The target was the Fe2OG dioxygenase domain of the hypoxia-inducible factor prolyl hydroxylase from Caenorhabditis elegans. The site comprised several largely hydrophobic β-strands and their neighbouring loops. All structures and binding outcomes here were predictions drawn from modelled interfaces, and none was measured.

Target sequence: GRSRAMLAIYPGNGTRYVKHVDNPVKDGRCITTIYYCNENWDMATDGGTLRLYPETSMTPMDIDPRADRLVFFWSDRRNPHEVMPVFRHRFAITIWYMD

Starting minibinder, 91 residues: NLYDELKGFKQKLDIDVEGLELEVRIDVGSDPESEDDSGSIRVRVRRIDDSSSSSVDVDVEIDEETGIRRYTFDPDSVSDDGDEDIFRVRR

A model of the two together, with the target as the first chain:
Amino acid sequence: GRSRAMLAIYPGNGTRYVKHVDNPVKDGRCITTIYYCNENWDMATDGGTLRLYPETSMTPMDIDPRADRLVFFWSDRRNPHEVMPVFRHRFAITIWYMD
Amino acid sequence: NLYDELKGFKQKLDIDVEGLELEVRIDVGSDPESEDDSGSIRVRVRRIDDSSSSSVDVDVEIDEETGIRRYTFDPDSVSDDGDEDIFRVRR
């Protein structure tokens, strides 16, 4: 099944999201998909990276939320992630796919 | 505050997910007729290849600790009629 779409808006005043897991349920059948829509994003001044900690990697992955970027990952404990402090309005549309 | 930071912001987005093309329009403005939220956020979502007309219900949640706003809607029910009236917030 597919969830409803969620548009998340960060207010850009240093807002962050602590490291978390989207769906810690153990069945492993949920995928997080995120579409980023932030035009002309500058990592040095705007911040707001998606920091992904895949359990298969010893180092985190930093993904900037630039327009037209689509990100997929398993929603369970395999992919903890956080949003680093953001200093500009940050828009993301998330859809979850469940079996 | 968030509305002061967002006032006057407008962005139109075209999105393709699983063969669905969605137009997401985000309009942030001050609504002087609003009773206590000194502004409004209008989110219009339209399916690009569907000319059926119907309003999209949008659920709104604000995380008080972070200030993050979440707008939840069903992309399959998106109207393309171009009547960009404010999406109705349901609780």
């Amino acid at each position: 099944g597919r969830s409803r779409a969620m548009l998340a808006i960060y207010p850009g005043n240093g807002t962050r999201y602590v490291k978390h897991v989207d769906n810690p349920v153990k069945d492993g059948r949920c995928i997080t998909t995120i579409y980023y829509c932030n035009e002309n994003w500058d990592m040095a001044t705007d911040g707001g990276t998606l920091r992904l900690y895949p359990e298969t990697s010893m180092t985190p992955m930093d993904i900037d939320p630039r327009a037209d970027r689509l990100v997929f990952f398993w929603s369970d404990r395999r992919n903890p992630h956080e949003v680093m402090p953001v200093f500009r309005h940050r828009f993301a549309i998330t859809i979850w796919y469940m079996d | 505050n968030l509305y002061d930071e967002l006032k006057g912001f407008k962005q139109k987005l075209d999105i393709d997910v699983e063969g669905l093309e969605l137009e997401v329009r985000i309009d942030v403005g001050s609504d002087p007729e609003s009773e206590d939220d000194s502004g409004s956020i209008r989110v219009r979502v339209r399916r690009i290849d569907d000319s059926s007309s119907s309003s999209v219900d949008v659920d709104v949640e604000i995380d008080e600790e972070t200030g993050i706003r979440r707008y939840t809607f069903d992309p399959d029910s998106v109207s393309d009629d171009g009547d960009e009236d404010i999406f109705r917030v349901r609780r």

In the starting model, the binder's sixth strand paired with a target strand, binder R69, Y71 and F73 making backbone hydrogen bonds to target I9, L7 and A5. Binder L13, I15 and V24 lay against target C37, Y35 and I93, while binder D59 and D76 formed salt bridges with target R4 and R2. Each mutant was built on the best design so far, the incumbent, and compared with it. Substitutions always refer to the binder.

T66->F came out behind in the prediction. The backbone of this loop threonine had hydrogen-bonded to target T15, and the mutant could not be placed reliably. A bulky ring may have disturbed the loop leading into the pairing strand.

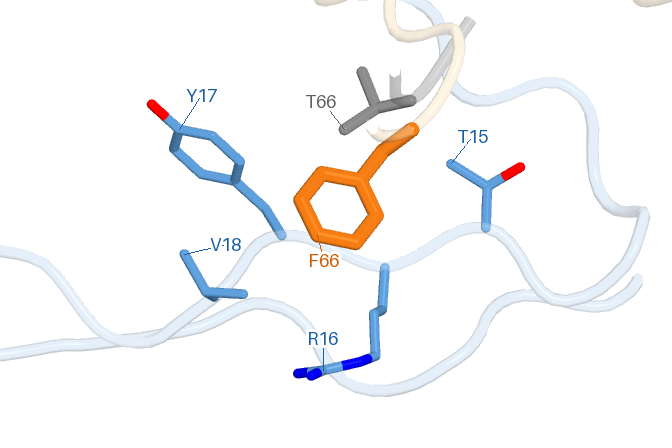
T66->F near target T15, R16, Y17 and V18, with the old side chain gray, the new one orange and target residues blue. Throughout, dashed lines are the polar contacts of just the one model drawn; the discussion ignores those that don't recur across predictions.

F9->D/Y71->V/F73->N also fell behind, leaving the binder's position uncertain. Besides their backbone bonds, Y71 had covered target L7 and I9, and F73 had covered target A5. F9, on the first strand, had no persistent contact. Losing three aromatic rings plausibly stripped away hydrophobic surface, though no single substitution could be blamed.

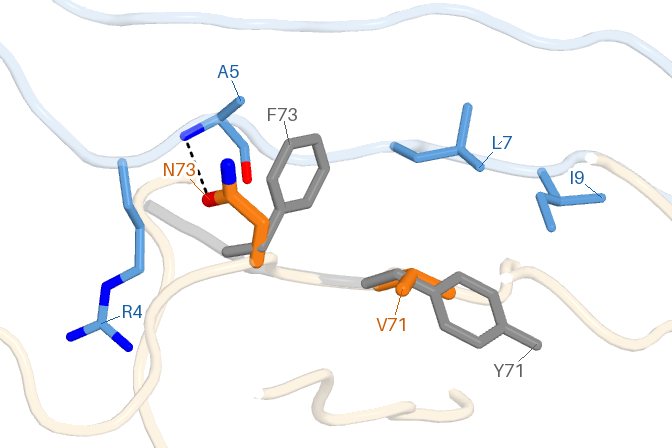
Y71->V and F73->N with target R4, A5, L7 and I9.

E5->N/G39->E came out ahead in the prediction and became the incumbent. Loop position 5 had no steady contact before or after. On the third strand, the new glutamate just reached target H89, which the glycine had not. A carboxylate can accept a hydrogen bond from histidine, but so faint a contact did not settle which substitution helped.

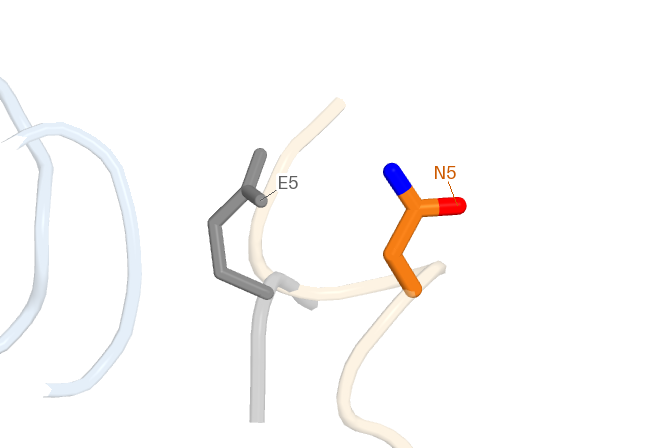
E5->N, with the old binder laid onto the new pose and no target residue close enough to draw.

L13->I finished about level and was not kept. The first-strand leucine had rested on target C37, and isoleucine reached both C37 and Y35. The two isomers seemed to serve this hydrophobic patch similarly.

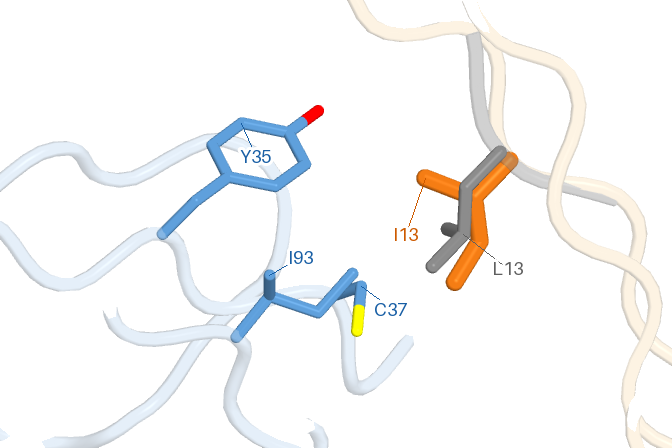
L13->I with target Y35, C37 and I93.

The prediction put R69->H/T72->M behind. Both positions lay on the pairing strand, where R69 had bonded to the backbone of target I9 and T72 had leaned on target R4. No dependable complex emerged to show what the new side chains did.

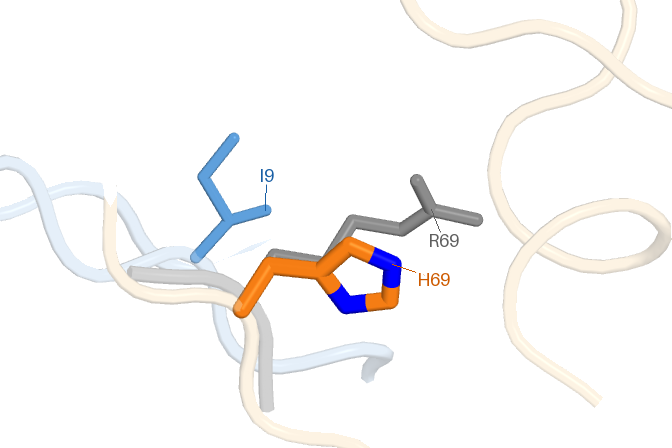
R69->H beside target I9.

Y3->M/V17->R made little difference to the prediction, and the incumbent stayed. Loop residue Y3 had only grazed target H89, and methionine lost that touch. First-strand position 17 had no stable partner as valine or arginine. The binder shifted on the target, but apparently little of value was gained or lost.

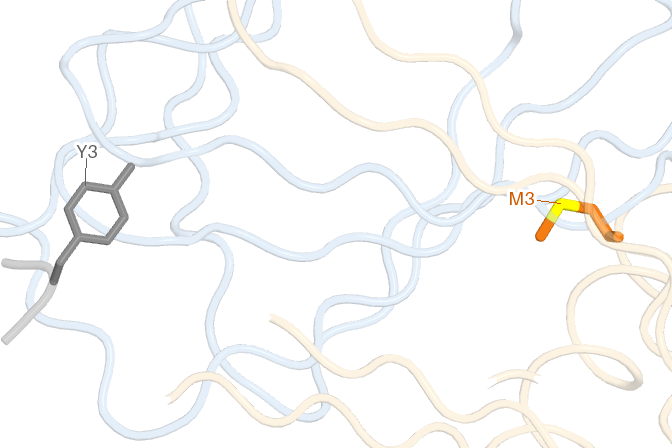
Y3->M, with the old binder laid onto the new pose and no target residue within drawing range.

F9->Y/P75->R came out behind, with no trustworthy placement. F9 still lacked a regular partner, while P75, just past the pairing strand, had sat against target A5. Arginine there would remove proline's rigidity and bring positive charge near target R2 and R4, either of which might have hurt. The added hydroxyl at position 9 could also have contributed.

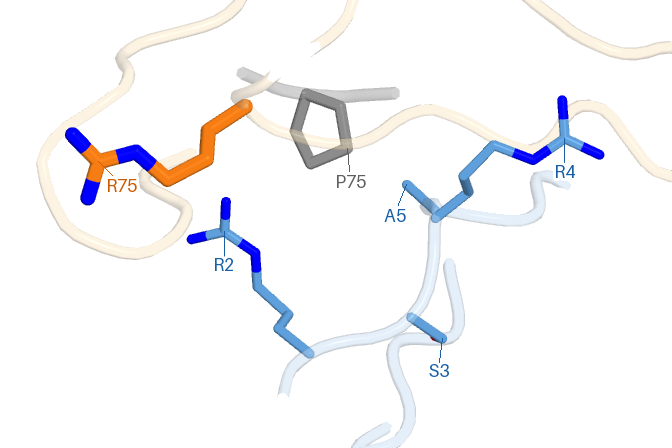
P75->R laid onto the earlier design's pose, with target R2, S3, R4 and A5.

V28->S/V43->Q/F73->Y landed far behind in the prediction. Second-strand V28 had no lasting contact, third-strand V43 had brushed target L7 and I9, and F73 had both paired with and covered target A5. The mutant's pose was unresolved. All three substitutions added polarity, which may have suited neither the hydrophobic target strand nor the binder's own sheet.

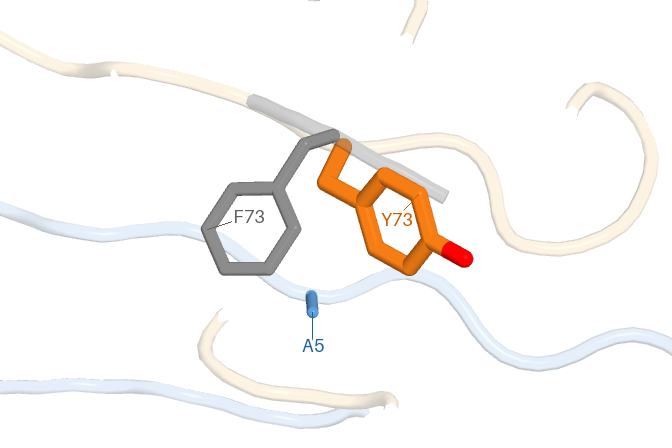
F73->Y beside target A5.

With I26->F/R70->M, the design came out behind and could not be positioned with confidence. Second-strand I26 had met target F91, and R70 on the pairing strand had lain along target M6. Both replacements were hydrophobic, so the loss might have reflected crowding by the ring or removal of the arginine's charge.

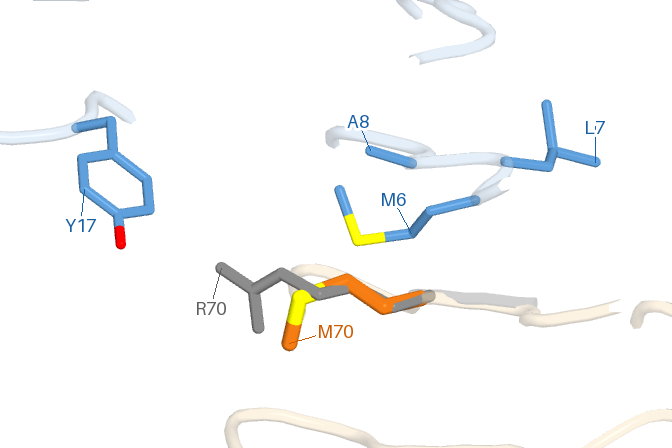
R70->M with target M6, L7, A8 and Y17.

D59->V/G67->R/R69->I fell far behind in the prediction, and its docking was unreliable. Valine could not keep the salt bridge from fifth-strand D59 to target R4. G67 had lightly touched target I9 and P11, where arginine may have lacked room, and R69 had supplied a backbone bond to target I9. The three effects could not be separated.

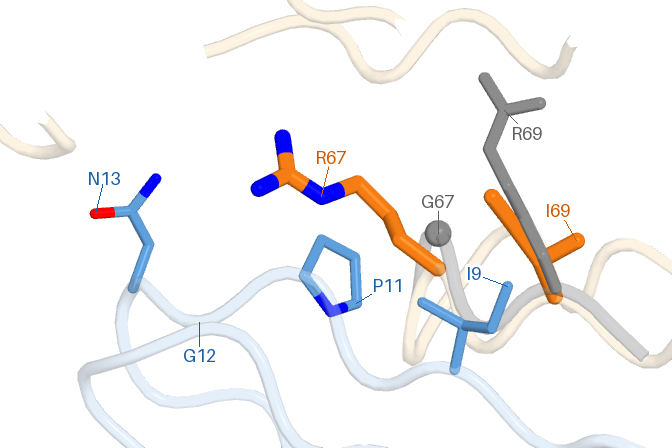
R69->I and G67->R with target I9, P11, G12 and N13.

L13->I/T72->M came out ahead and took over as the incumbent. I13 kept the contact with target C37 and added I93, while M72 kept target R4 and extended to M6. Elsewhere, binder V17 gained target R2 and I95, binder E18 formed a salt bridge with target R2, and binder P75 left target A5. Since L13->I alone had been neutral, the longer, nonpolar methionine probably mattered. It may have needed the isoleucine, however, having lost when paired with R69->H.

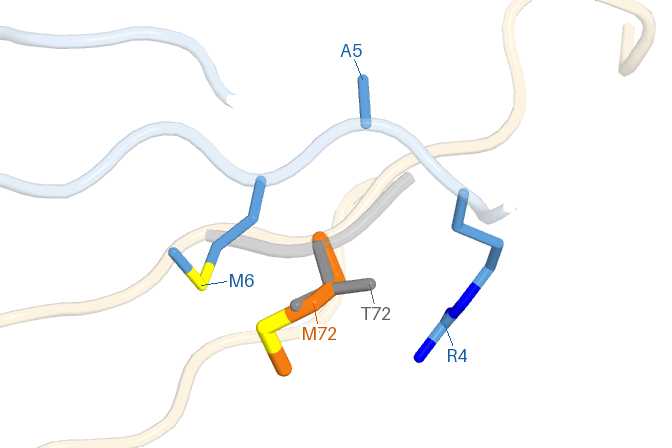
T72->M with target R4, A5 and M6.

The prediction placed I13->F far behind. Phenylalanine touched the same target residues as isoleucine, C37 and I93. Binder E18 picked up target Y97, and binder P75 lost a contact with target R2. These small changes did not explain the drop, but with leucine and isoleucine both tolerated, the rigid ring was probably too bulky.

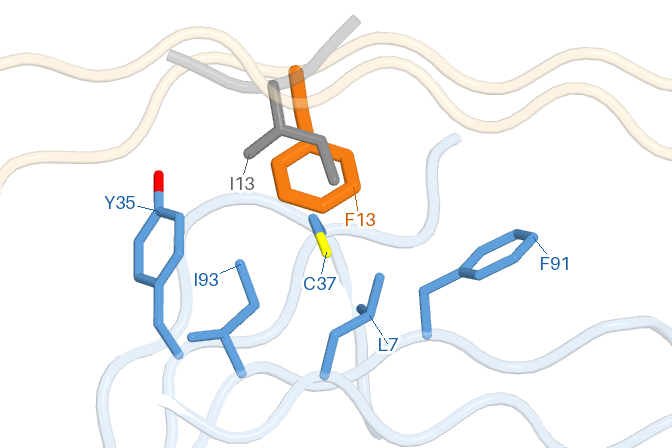
I13->F with target L7, Y35, C37, F91 and I93.

Q11->K came out far behind as well. The first-strand glutamine had hydrogen-bonded to the backbone of target C37 and rested against target F91. Lysine kept the bond but lost the F91 contact, which may have been the cost in this background.

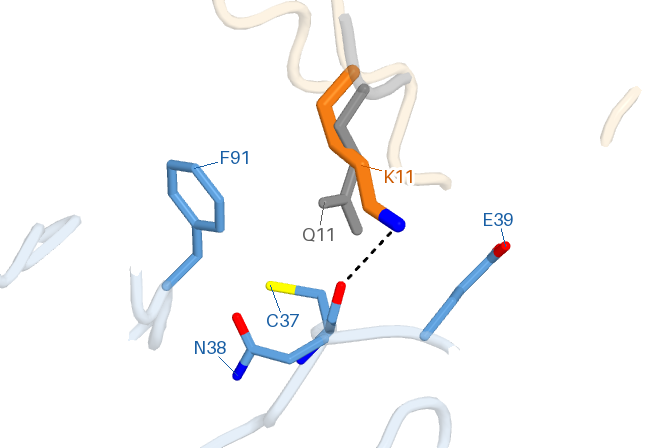
Q11->K with target C37, N38, E39 and F91.

L20->I/S54->K/R69->H moved ahead in the prediction and was carried forward. Positions 20 and 54, on the second and fourth strands, had no consistent target contact in either form. H69 preserved the backbone bond to target I9, which does not require a particular side chain. The contacts left the gain unexplained, though histidine, earlier part of a losing pair, was evidently acceptable here.

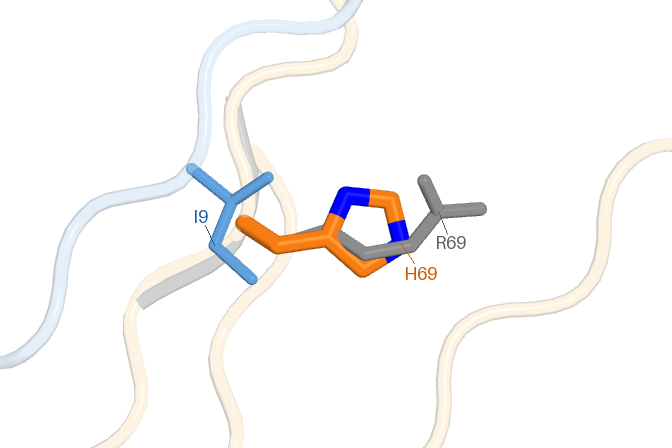
R69->H next to target I9.

Q11->K, made on this new incumbent, came out ahead and was retained. Lysine again bonded to the backbone of target C37, but now it also lay against C37 and kept glutamine's contact with F91. Binder I68 additionally reached target Y17. Lysine's long aliphatic stem can cover a ring while its amine donates a hydrogen bond. The opposite outcomes suggested that it helped only when the surrounding binder allowed both.

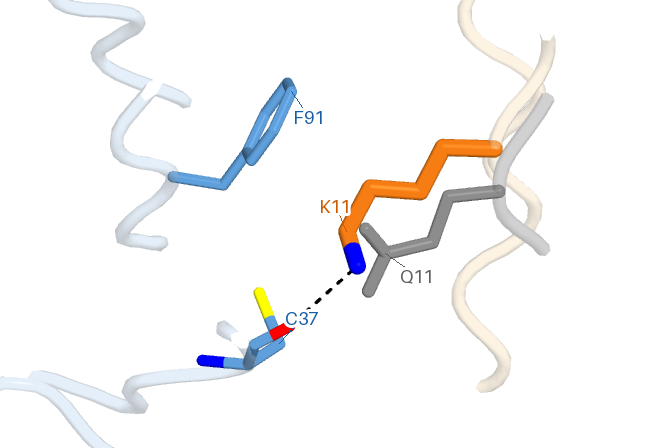
Q11->K with target C37 and F91.

I41->M/R70->M dropped far behind in the prediction and gave no credible pose. Third-strand I41 had contacted target I9, and R70 had contacted target M6. Flexible methionine may have fitted less well than a β-branched isoleucine. R70->M had now appeared in two losing mutants, which cast suspicion on it without isolating it.

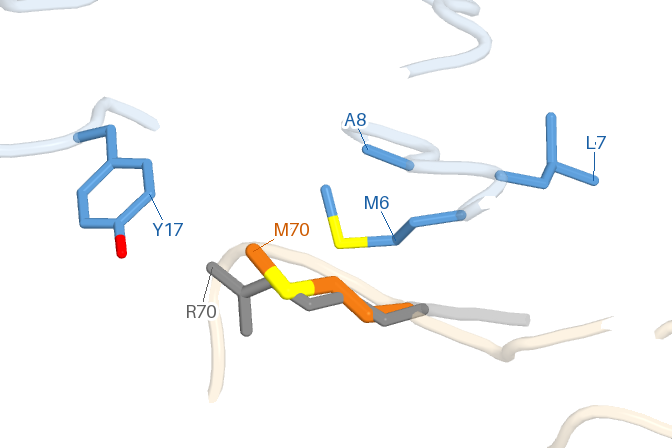
R70->M among target M6, L7, A8 and Y17.

R44->V/V89->S came out roughly even and was set aside. Neither third-strand position 44 nor loop position 89 engaged the target steadily, before or after. Binder I68 lost its contact with target Y17, apparently at little cost.

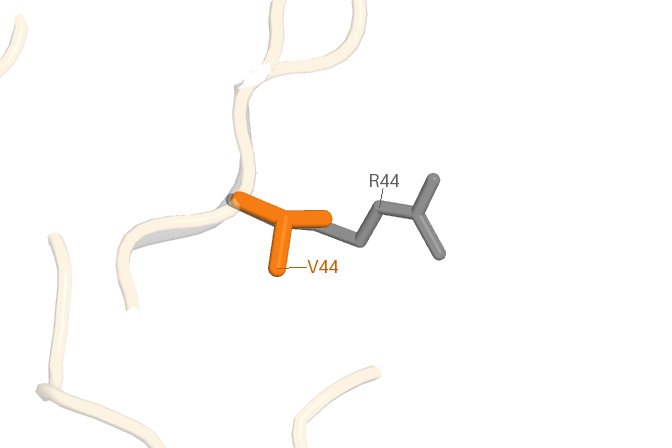
R44->V, with no target residue close enough to draw.

D50->N/S77->D ended far behind in the prediction, with no well-defined complex. Neither loop residue had held a steady target contact, so the contacts offered no explanation. An effect on loop shape was possible, particularly as position 77 adjoined binder D76, a salt-bridge partner of target R2.

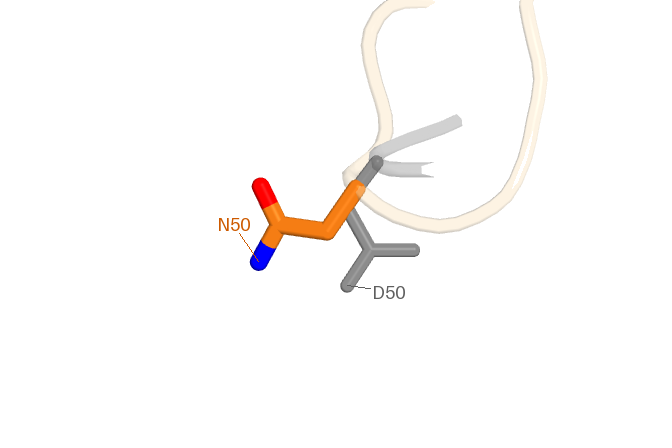
D50->N, with no target residue within drawing range.

The best design overall carried E5->N/Q11->K/L13->I/L20->I/G39->E/S54->K/R69->H/T72->M. It came out far ahead of the start in the prediction, with a confidently modelled interface in which binder E39 hydrogen-bonded to target H89.

Final sequence: NLYDNLKGFKKKIDIDVEGIELEVRIDVGSDPESEDDSESIRVRVRRIDDSSSKSVDVDVEIDEETGIHRYMFDPDSVSDDGDEDIFRVRR

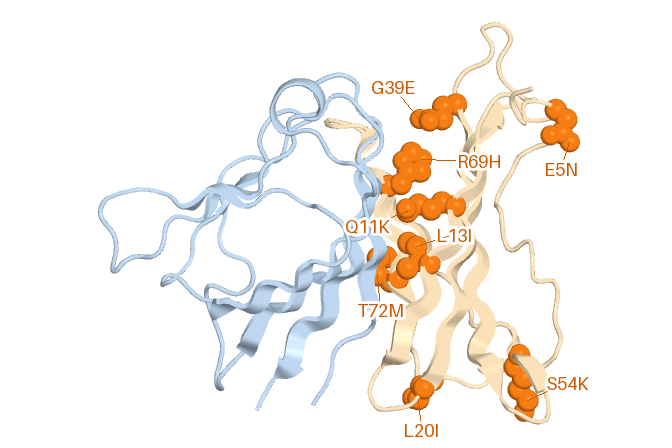
The whole final complex, with the target pale blue, the binder pale orange and side chains that differ from the start as orange spheres.

Taken together, the predictions favored a binder strand paired through positions 69, 71 and 73 with target I9, L7 and A5. The best design kept aromatic Y71 and F73 over those residues, with R70 and M72 against target M6, and I68 against target Y10, T15 and Y17. Aliphatic side chains at binder 13, 15, 17, 26, 41 and 43 covered the hydrophobic face formed by target L7, I9, Y35, C37, F91, I93 and I95, while binder F9 met target H89 and F91. Polar partners lined the edges: binder E18 and D76 for target R2, D59 for target R4, and E39 for target H89. Position 11 appeared to need a side chain that both bonded to the backbone of target C37 and lay against F91, which lysine achieved in only one of two backgrounds.

The clearest changes to avoid were phenylalanine at binder 13 or 66, each predicted to be worse on its own. Smaller or more polar residues at 71 and 73, a polar residue at 43, methionine at 70 and loss of the acid at 59 were also disfavored, but only in combinations, so those warnings were less certain.